Scientist: The target is a glycosyltransferase family 2 protein from Bilophila.

Target sequence: MSAMVKVSVIIPVYNVAPYLGECLDSVLQQSLKDIEIVCVDDCSTDNSSFLLKKYAESDIRIRLFYNERNRDLSFTRNRGLKESCGEYVFFLDSDDALYDNEVLKELYIIAEQDDLNWFREGL

Starting binder: MKKKFLYAYAASRRMRKIAKKLLKVWEENDGDDRAAYKVAQKYDYFKDVEFEEFVKIFRAMRKMLQ

Structure prediction before any mutation:
Amino acid sequence: MSAMVKVSVIIPVYNVAPYLGECLDSVLQQSLKDIEIVCVDDCSTDNSSFLLKKYAESDIRIRLFYNERNRDLSFTRNRGLKESCGEYVFFLDSDDALYDNEVLKELYIIAEQDDLNWFREGL
Amino acid sequence: MKKKFLYAYAASRRMRKIAKKLLKVWEENDGDDRAAYKVAQKYDYFKDVEFEEFVKIFRAMRKMLQ
Repeated sequence: MSAMVKVSVIIPVYNVAPYLGECLDSVLQQSLKDIEIVCVDDCSTDNSSFLLKKYAESDIRIRLFYNERNRDLSFTRNRGLKESCGEYVFFLDSDDALYDNEVLKELYIIAEQDDLNWFREGL
Repeated sequence: MKKKFLYAYAASRRMRKIAKKLLKVWEENDGDDRAAYKVAQKYDYFKDVEFEEFVKIFRAMRKMLQ
């Protein structure tokens, strides 16, 4: 059992095979290592599910979940939220990527310093 | 089940592009948060965000761009 996950990165997935690799790579390369990547596949019909399985085989921080039927983005995000175990939750769209390898660490440090209300009003 | 959220601010490539556009508008209007907010409302991320909340988010965006 993980003793401490600082950030749960929640990635809803639906038919994003062309973009998913870059998205996942950007999270896996973060300098903040105490993370989990919660991927929820909303019944993709392209190679998305295959890619997810390949990534999870290579990195145990990736946790995969599958909707039993195609739903919508809101439902898929909420499922990722329910499955998450981190102190903080960060939603990342599967067709996006983190800007550089330090941004999650920067966000975590800001949140822990309790110096900005902007990270707490989403609770 | 209560969770603490980290907003993307300027952390993702998409949000960073938006943040840079807002910063340009803000700087061109002598640091007027209302001018930046008017442009921000064109993006889905901000359409349901009240002005006071936007000011806090935008301050965080500016810090991350530096």

All structures here, and all verdicts on whether binding strengthens, weakens or holds, are computed rather than measured.

What do K3L, S12Y and A60V do in the first step?

Colleague: Predicted affinity falls sharply. In the parent, Lys3 on the binder's strand hydrogen-bonds to target Ser84, loop residue Ser12 to target Asp96, and Ala60 in the third helix grazes target Trp118. Leucine cannot make that side-chain bond, but the variant has no reliable pose to reveal the cause.

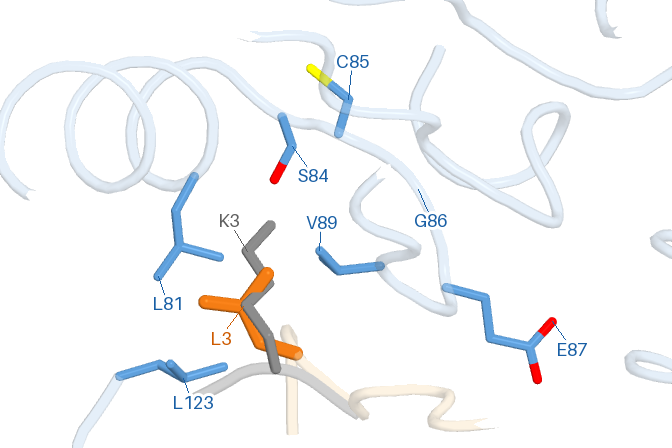
K3L near target Leu81, Ser84 and Val89, with the old side chain gray, the new one orange and target residues blue. Throughout, dashed lines are the polar contacts of just the one model drawn; some don't hold up in repeat predictions, and the text doesn't count them.

Scientist: What about R13K and K24E, in the first helix?

Colleague: They are predicted to be tolerated, and the parent stays. Lysine retains arginine's salt bridge to target Glu22 and the backbone bonds to Asp96 and Ala97. Binder position 24 makes no lasting contact with either charge.

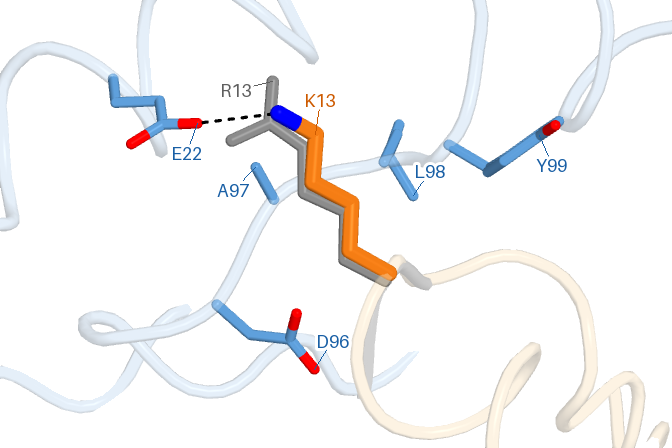
R13K with target Glu22, Asp96 and Ala97.

Scientist: And Y9E with M64L?

Colleague: That pair is expected to reduce affinity. Tyr9 in the binder's loop lies against target Leu107 and Trp118 and hydrogen-bonds to the latter's backbone, whereas glutamate finds no stable partner here. Leu64 in the third helix adds target Val103 and Glu106 to methionine's Leu107 contact, perhaps too little to compensate.

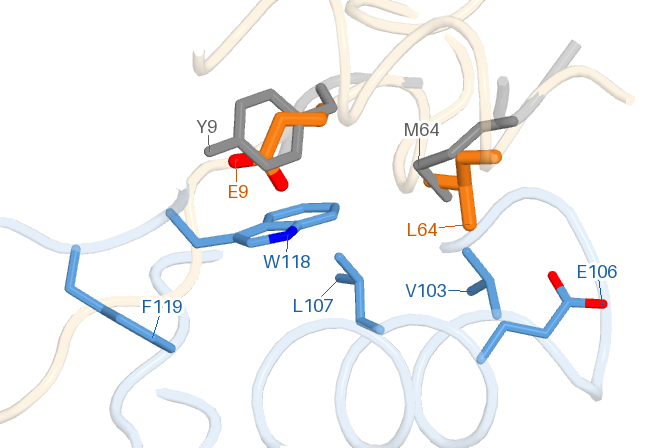
M64L and Y9E with target Val103, Glu106, Leu107 and Trp118.

Scientist: How do L6F, A10K and A11L fare in the loop?

Colleague: They are predicted to be severely damaging. The parent's Leu6 nestles against target Val7, Tyr88 and Phe90, Ala10 brushes Tyr99, and Ala11 meets Phe90 and Val103. Larger side chains may crowd this hydrophobic surface, though no dependable pose emerges.

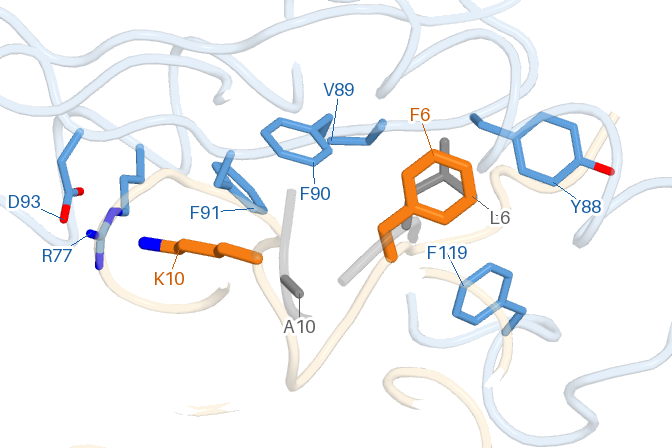
L6F and A10K near target Tyr88, Val89 and Phe90.

Scientist: Suppose we take K3Y and A11V.

Colleague: The variant is predicted to bind worse. Tyr3 still rests on target Leu81 and Val89 but trades the Ser84 hydrogen bonds for a backbone bond to Arg120. Val11 additionally reaches target Leu107. Losing the Ser84 bonds or enlarging position 11 could be responsible.

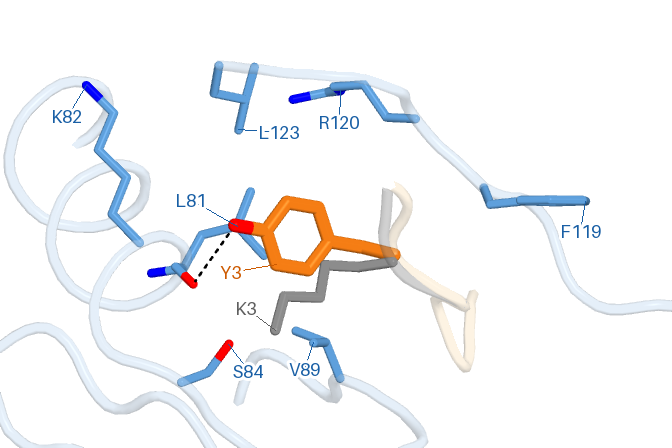
K3Y with target Leu81, Ser84, Val89 and Arg120.

Scientist: What happens with Y9F and S12P?

Colleague: Predicted affinity drops steeply. Phenylalanine lacks the hydroxyl of binder Tyr9, which bonds to target Trp118 in the parent. Proline restricts the loop and cannot donate Ser12's hydrogen bond to target Asp96. With the pose uncertain, these remain possible explanations.

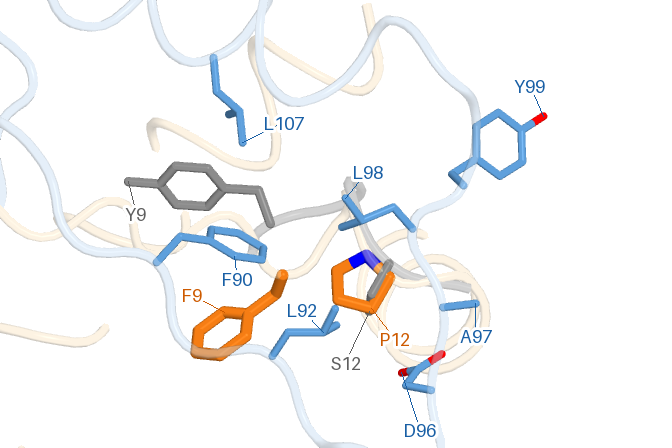
S12P and Y9F near target Phe90, Asp96 and Leu107.

Scientist: And F5Y, R13K and R16K?

Colleague: Together they are expected to reduce affinity. Tyr5 on the binder's strand keeps phenylalanine's contacts with target Leu81, Val89 and Phe91, though its hydroxyl may suit them poorly. Lys13 loses the backbone bond to target Asp96, while Lys16 in the same helix gains a hydrogen bond to Tyr99. The contacts identify no clear culprit.

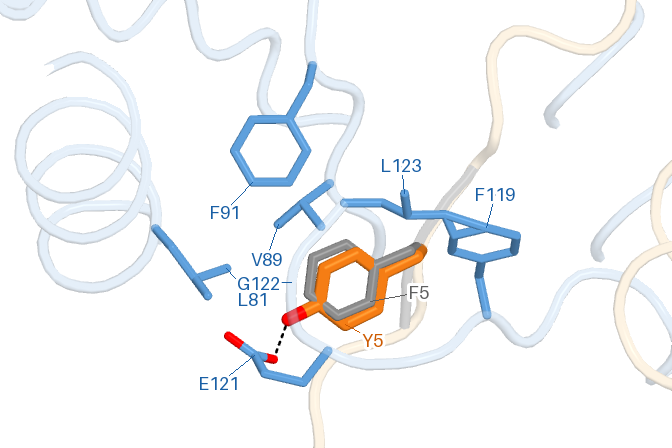
F5Y with target Leu81, Val89 and Phe91.

Scientist: What does A8S do alongside R13K?

Colleague: Predicted affinity rises, and this becomes the parent. Ser8 in the binder's loop sits against target Phe90, as alanine did. Lys13 holds the Glu22 salt bridge and adds contact with target Tyr99. R13K was neutral beside K24E, so serine may contribute, but nothing isolates it.

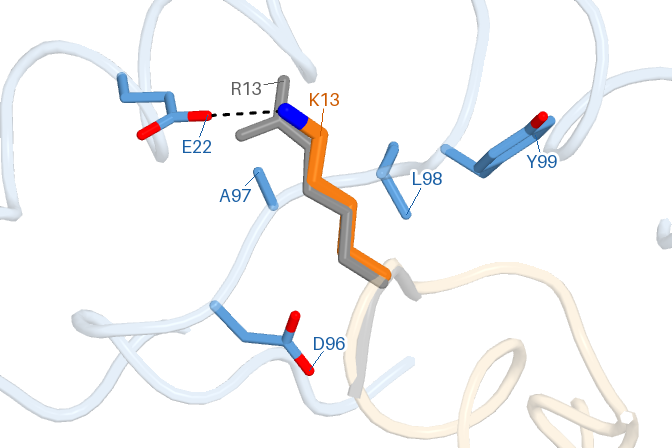
R13K with target Glu22, Ala97 and Tyr99.

Scientist: From there, what about K13L and R16K?

Colleague: The result is predicted to bind much worse. Leu13 keeps its backbone bonds but loses the salt bridge to target Glu22 and the packing against Ala97. A branched, uncharged side chain may fit poorly there. Lys16 stays against target Tyr99, like arginine.

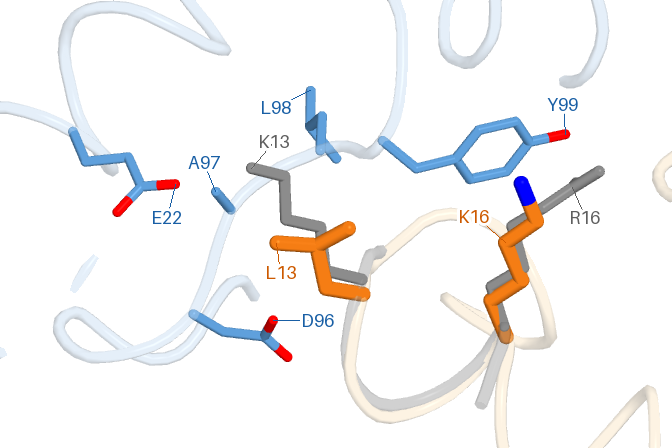
K13L and R16K with target Glu22, Ala97 and Tyr99.

Scientist: How about A10L and A11G?

Colleague: They are predicted to be damaging. Gly11 keeps the backbone bond to target Tyr99 but gives up alanine's contacts with Val103 and Leu107. Leu10 now reaches target Leu107 while binder Tyr9 loses it, suggesting that the loop's packing is redistributed without benefit.

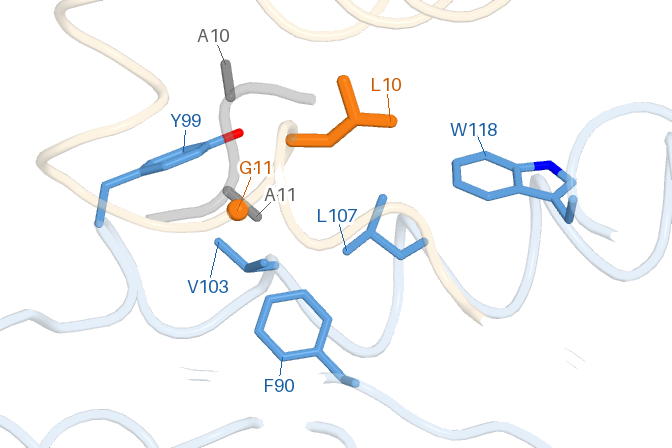
A11G and A10L with target Tyr99, Val103 and Leu107.

Scientist: And K2S, Y9E and A11G?

Colleague: These are expected to enhance affinity greatly, and all carry forward into the new parent. Glu9 exchanges tyrosine's Leu107 contact for a salt bridge with target Arg120. Gly11 again keeps only its Tyr99 backbone bond, and Ser2, near the binder's N-terminus, skims target Glu121 and Gly122. Binder Ser8 gains a hydrogen bond to the backbone of target Phe91.

Y9E and A11G each appeared in a losing variant, so context seems to matter. Glycine's flexibility might let the loop position Ser8 and Glu9 better.

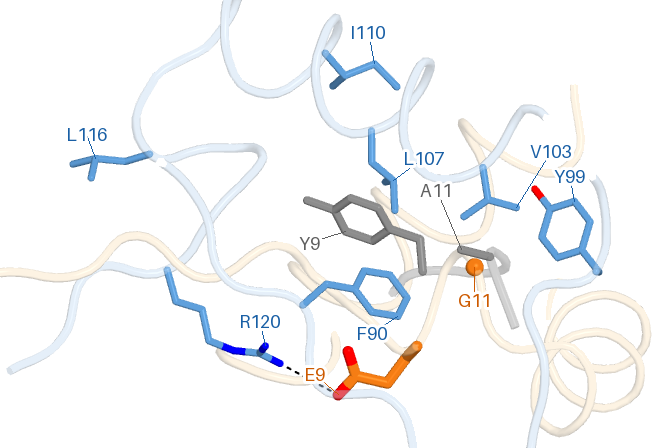
A11G and Y9E with target Tyr99, Leu107 and Arg120.

Scientist: What follows from K4I, S8M and R59S?

Colleague: Predicted affinity falls a long way, and the binder shifts. Ile4 on the strand still touches target Tyr88 but loses Phe119 and the backbone bond to Val89. Met8 forfeits the Phe91 bond. Ser59 in the third helix abandons arginine's contacts with target Asn117 and Trp118. Any of these losses could matter.

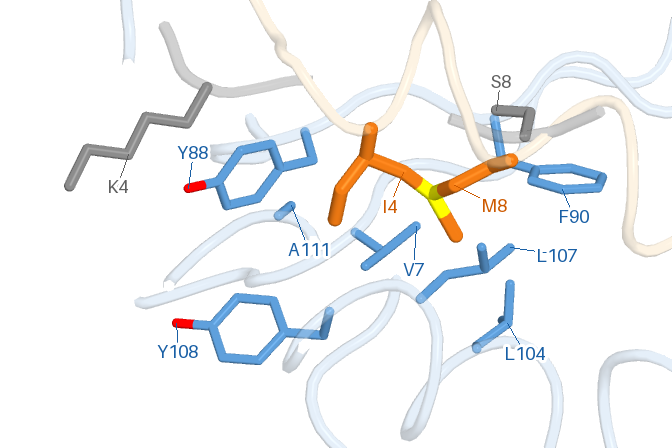
K4I and S8M near target Val7, Tyr88 and Phe90, with the old binder laid onto the new pose.

Scientist: And F5R, R16N and K63P?

Colleague: They are predicted to be highly damaging, with no trustworthy pose. Arg5 would bring charge to the hydrophobic patch around target Leu81, Val89 and Phe91. Asn16 may not reach target Tyr99 as arginine does. Proline could distort the third helix, where Lys63 leans on target Ile110 and Trp118.

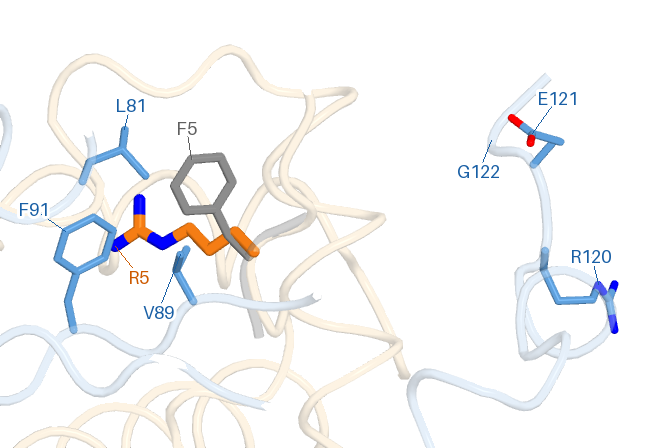
F5R near target Leu81, Val89 and Phe91.

Scientist: What about L6H, E9Q and K63L?

Colleague: The design is predicted to bind far worse, in a shifted pose. The more polar His6 leaves leucine's pocket of target Val7, Tyr88, Phe90 and Leu107, and binder positions 4 and 6 both lose their backbone bonds to Val89. Neutral Gln9 cannot form the Arg120 salt bridge, and Leu63 keeps target Ile110 but loses Trp118. Disrupted strand pairing plausibly contributes.

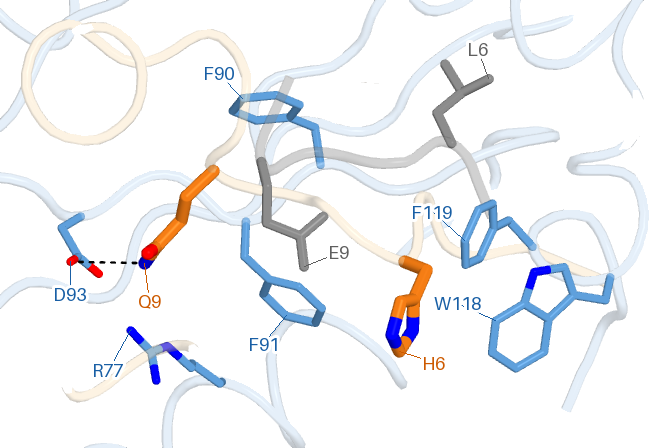
L6H and E9Q near target Phe90, Trp118 and Phe119, with the old binder laid onto the new pose.

Scientist: How do S2I, K13M and R16K compare?

Colleague: Predicted affinity is essentially unchanged, so the parent stands. Ile2 settles against target Glu121, and Lys16 touches Tyr99 without arginine's hydrogen bond. Met13 loses the Glu22 salt bridge but, unlike leucine, still packs against target Ala97. An unbranched shape may therefore matter more than charge, although the parent has changed since K13L.

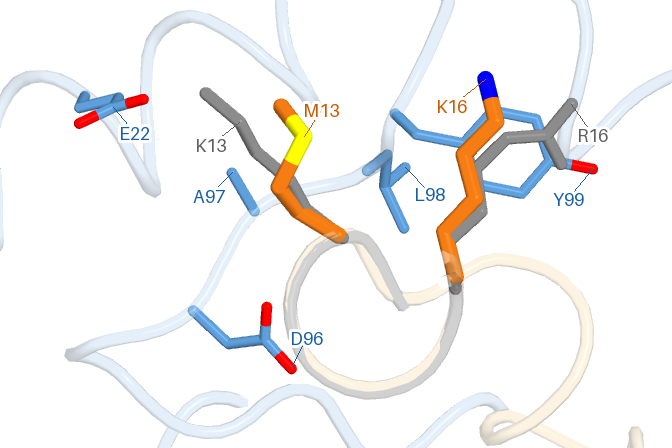
K13M and R16K with target Glu22, Ala97 and Tyr99.

Scientist: And F5A, R14K and R16Y?

Colleague: They are predicted to be tolerated, leaving the parent in place. Ala5 sheds the ring's extensive packing but retains the backbone bond to target Arg120. In the first helix, Lys14 keeps arginine's salt bridge to target Asp95 but not Asp93, and Tyr16 rests on Tyr99. The contacts do not explain why these losses cost so little.

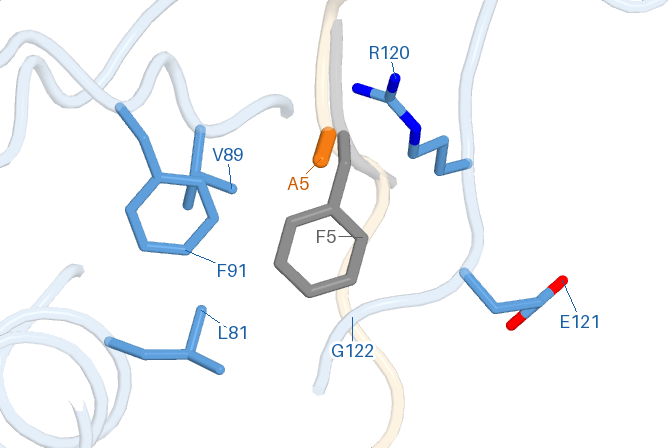
F5A with target Leu81, Val89, Phe91 and Arg120.

Scientist: What do M1I, E53Q and R59K do?

Colleague: They are expected to reduce affinity. Gln53 in the third helix loses glutamate's salt bridge to target Arg120, and Lys59 swaps target Asn117 and Trp118 for Leu116. Met1 only grazed the target and Ile1 has no persistent contact, so the helix substitutions are likelier causes.

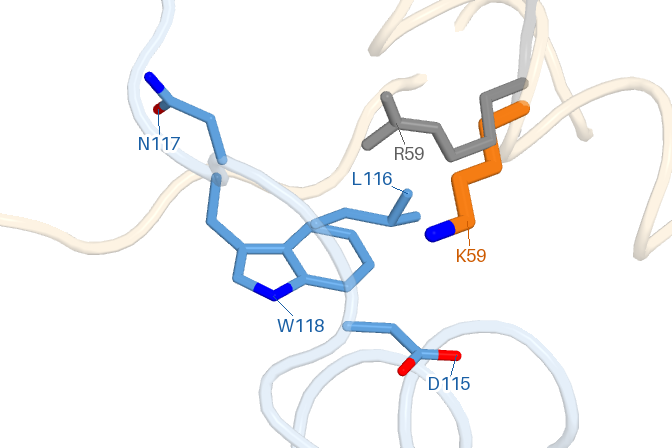
R59K with target Leu116, Asn117 and Trp118.

Scientist: Which design is best overall?

Colleague: The parent carrying K2S, A8S, Y9E, A11G and R13K, which is predicted to bind far better than the start.

Final binder: MSKKFLYSEAGSKRMRKIAKKLLKVWEENDGDDRAAYKVAQKYDYFKDVEFEEFVKIFRAMRKMLQ

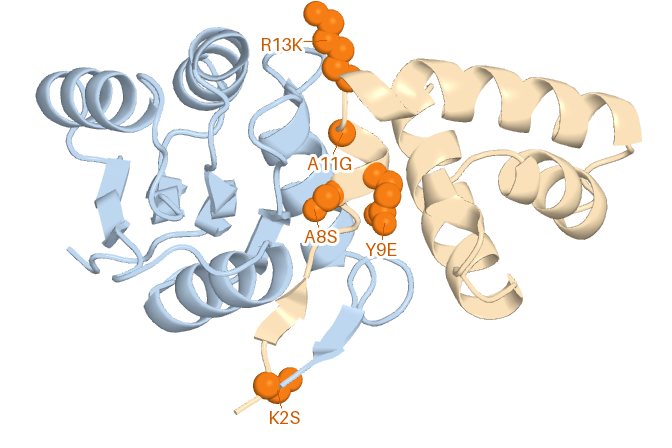
The final complex, with the target pale blue, the binder pale orange and side chains differing from the start as orange spheres.

Scientist: So what does this target want from a binder?

Colleague: The predictions favor backbone pairing of binder positions 4 to 6 with target Val89 and Arg120, with Leu6 in the hydrophobic pocket. They favor a loop of small residues, including Ser8, Gly11 and Ser12, and acidic side chains at 9 and 53 facing target Arg120. Binder position 13 suits a long, unbranched side chain, position 14 a positive charge near target Asp95, and position 59 arginine beside Asn117 and Trp118. Positions 2 and 16 look more forgiving, and position 5 can accept alanine.

They disfavor bulk at binder positions 8 and 10 to 12, tyrosine or arginine at 5, histidine at 6, proline at 12 or 63, and replacing Lys3. Since the substitutions came in groups, each of these preferences is an inference.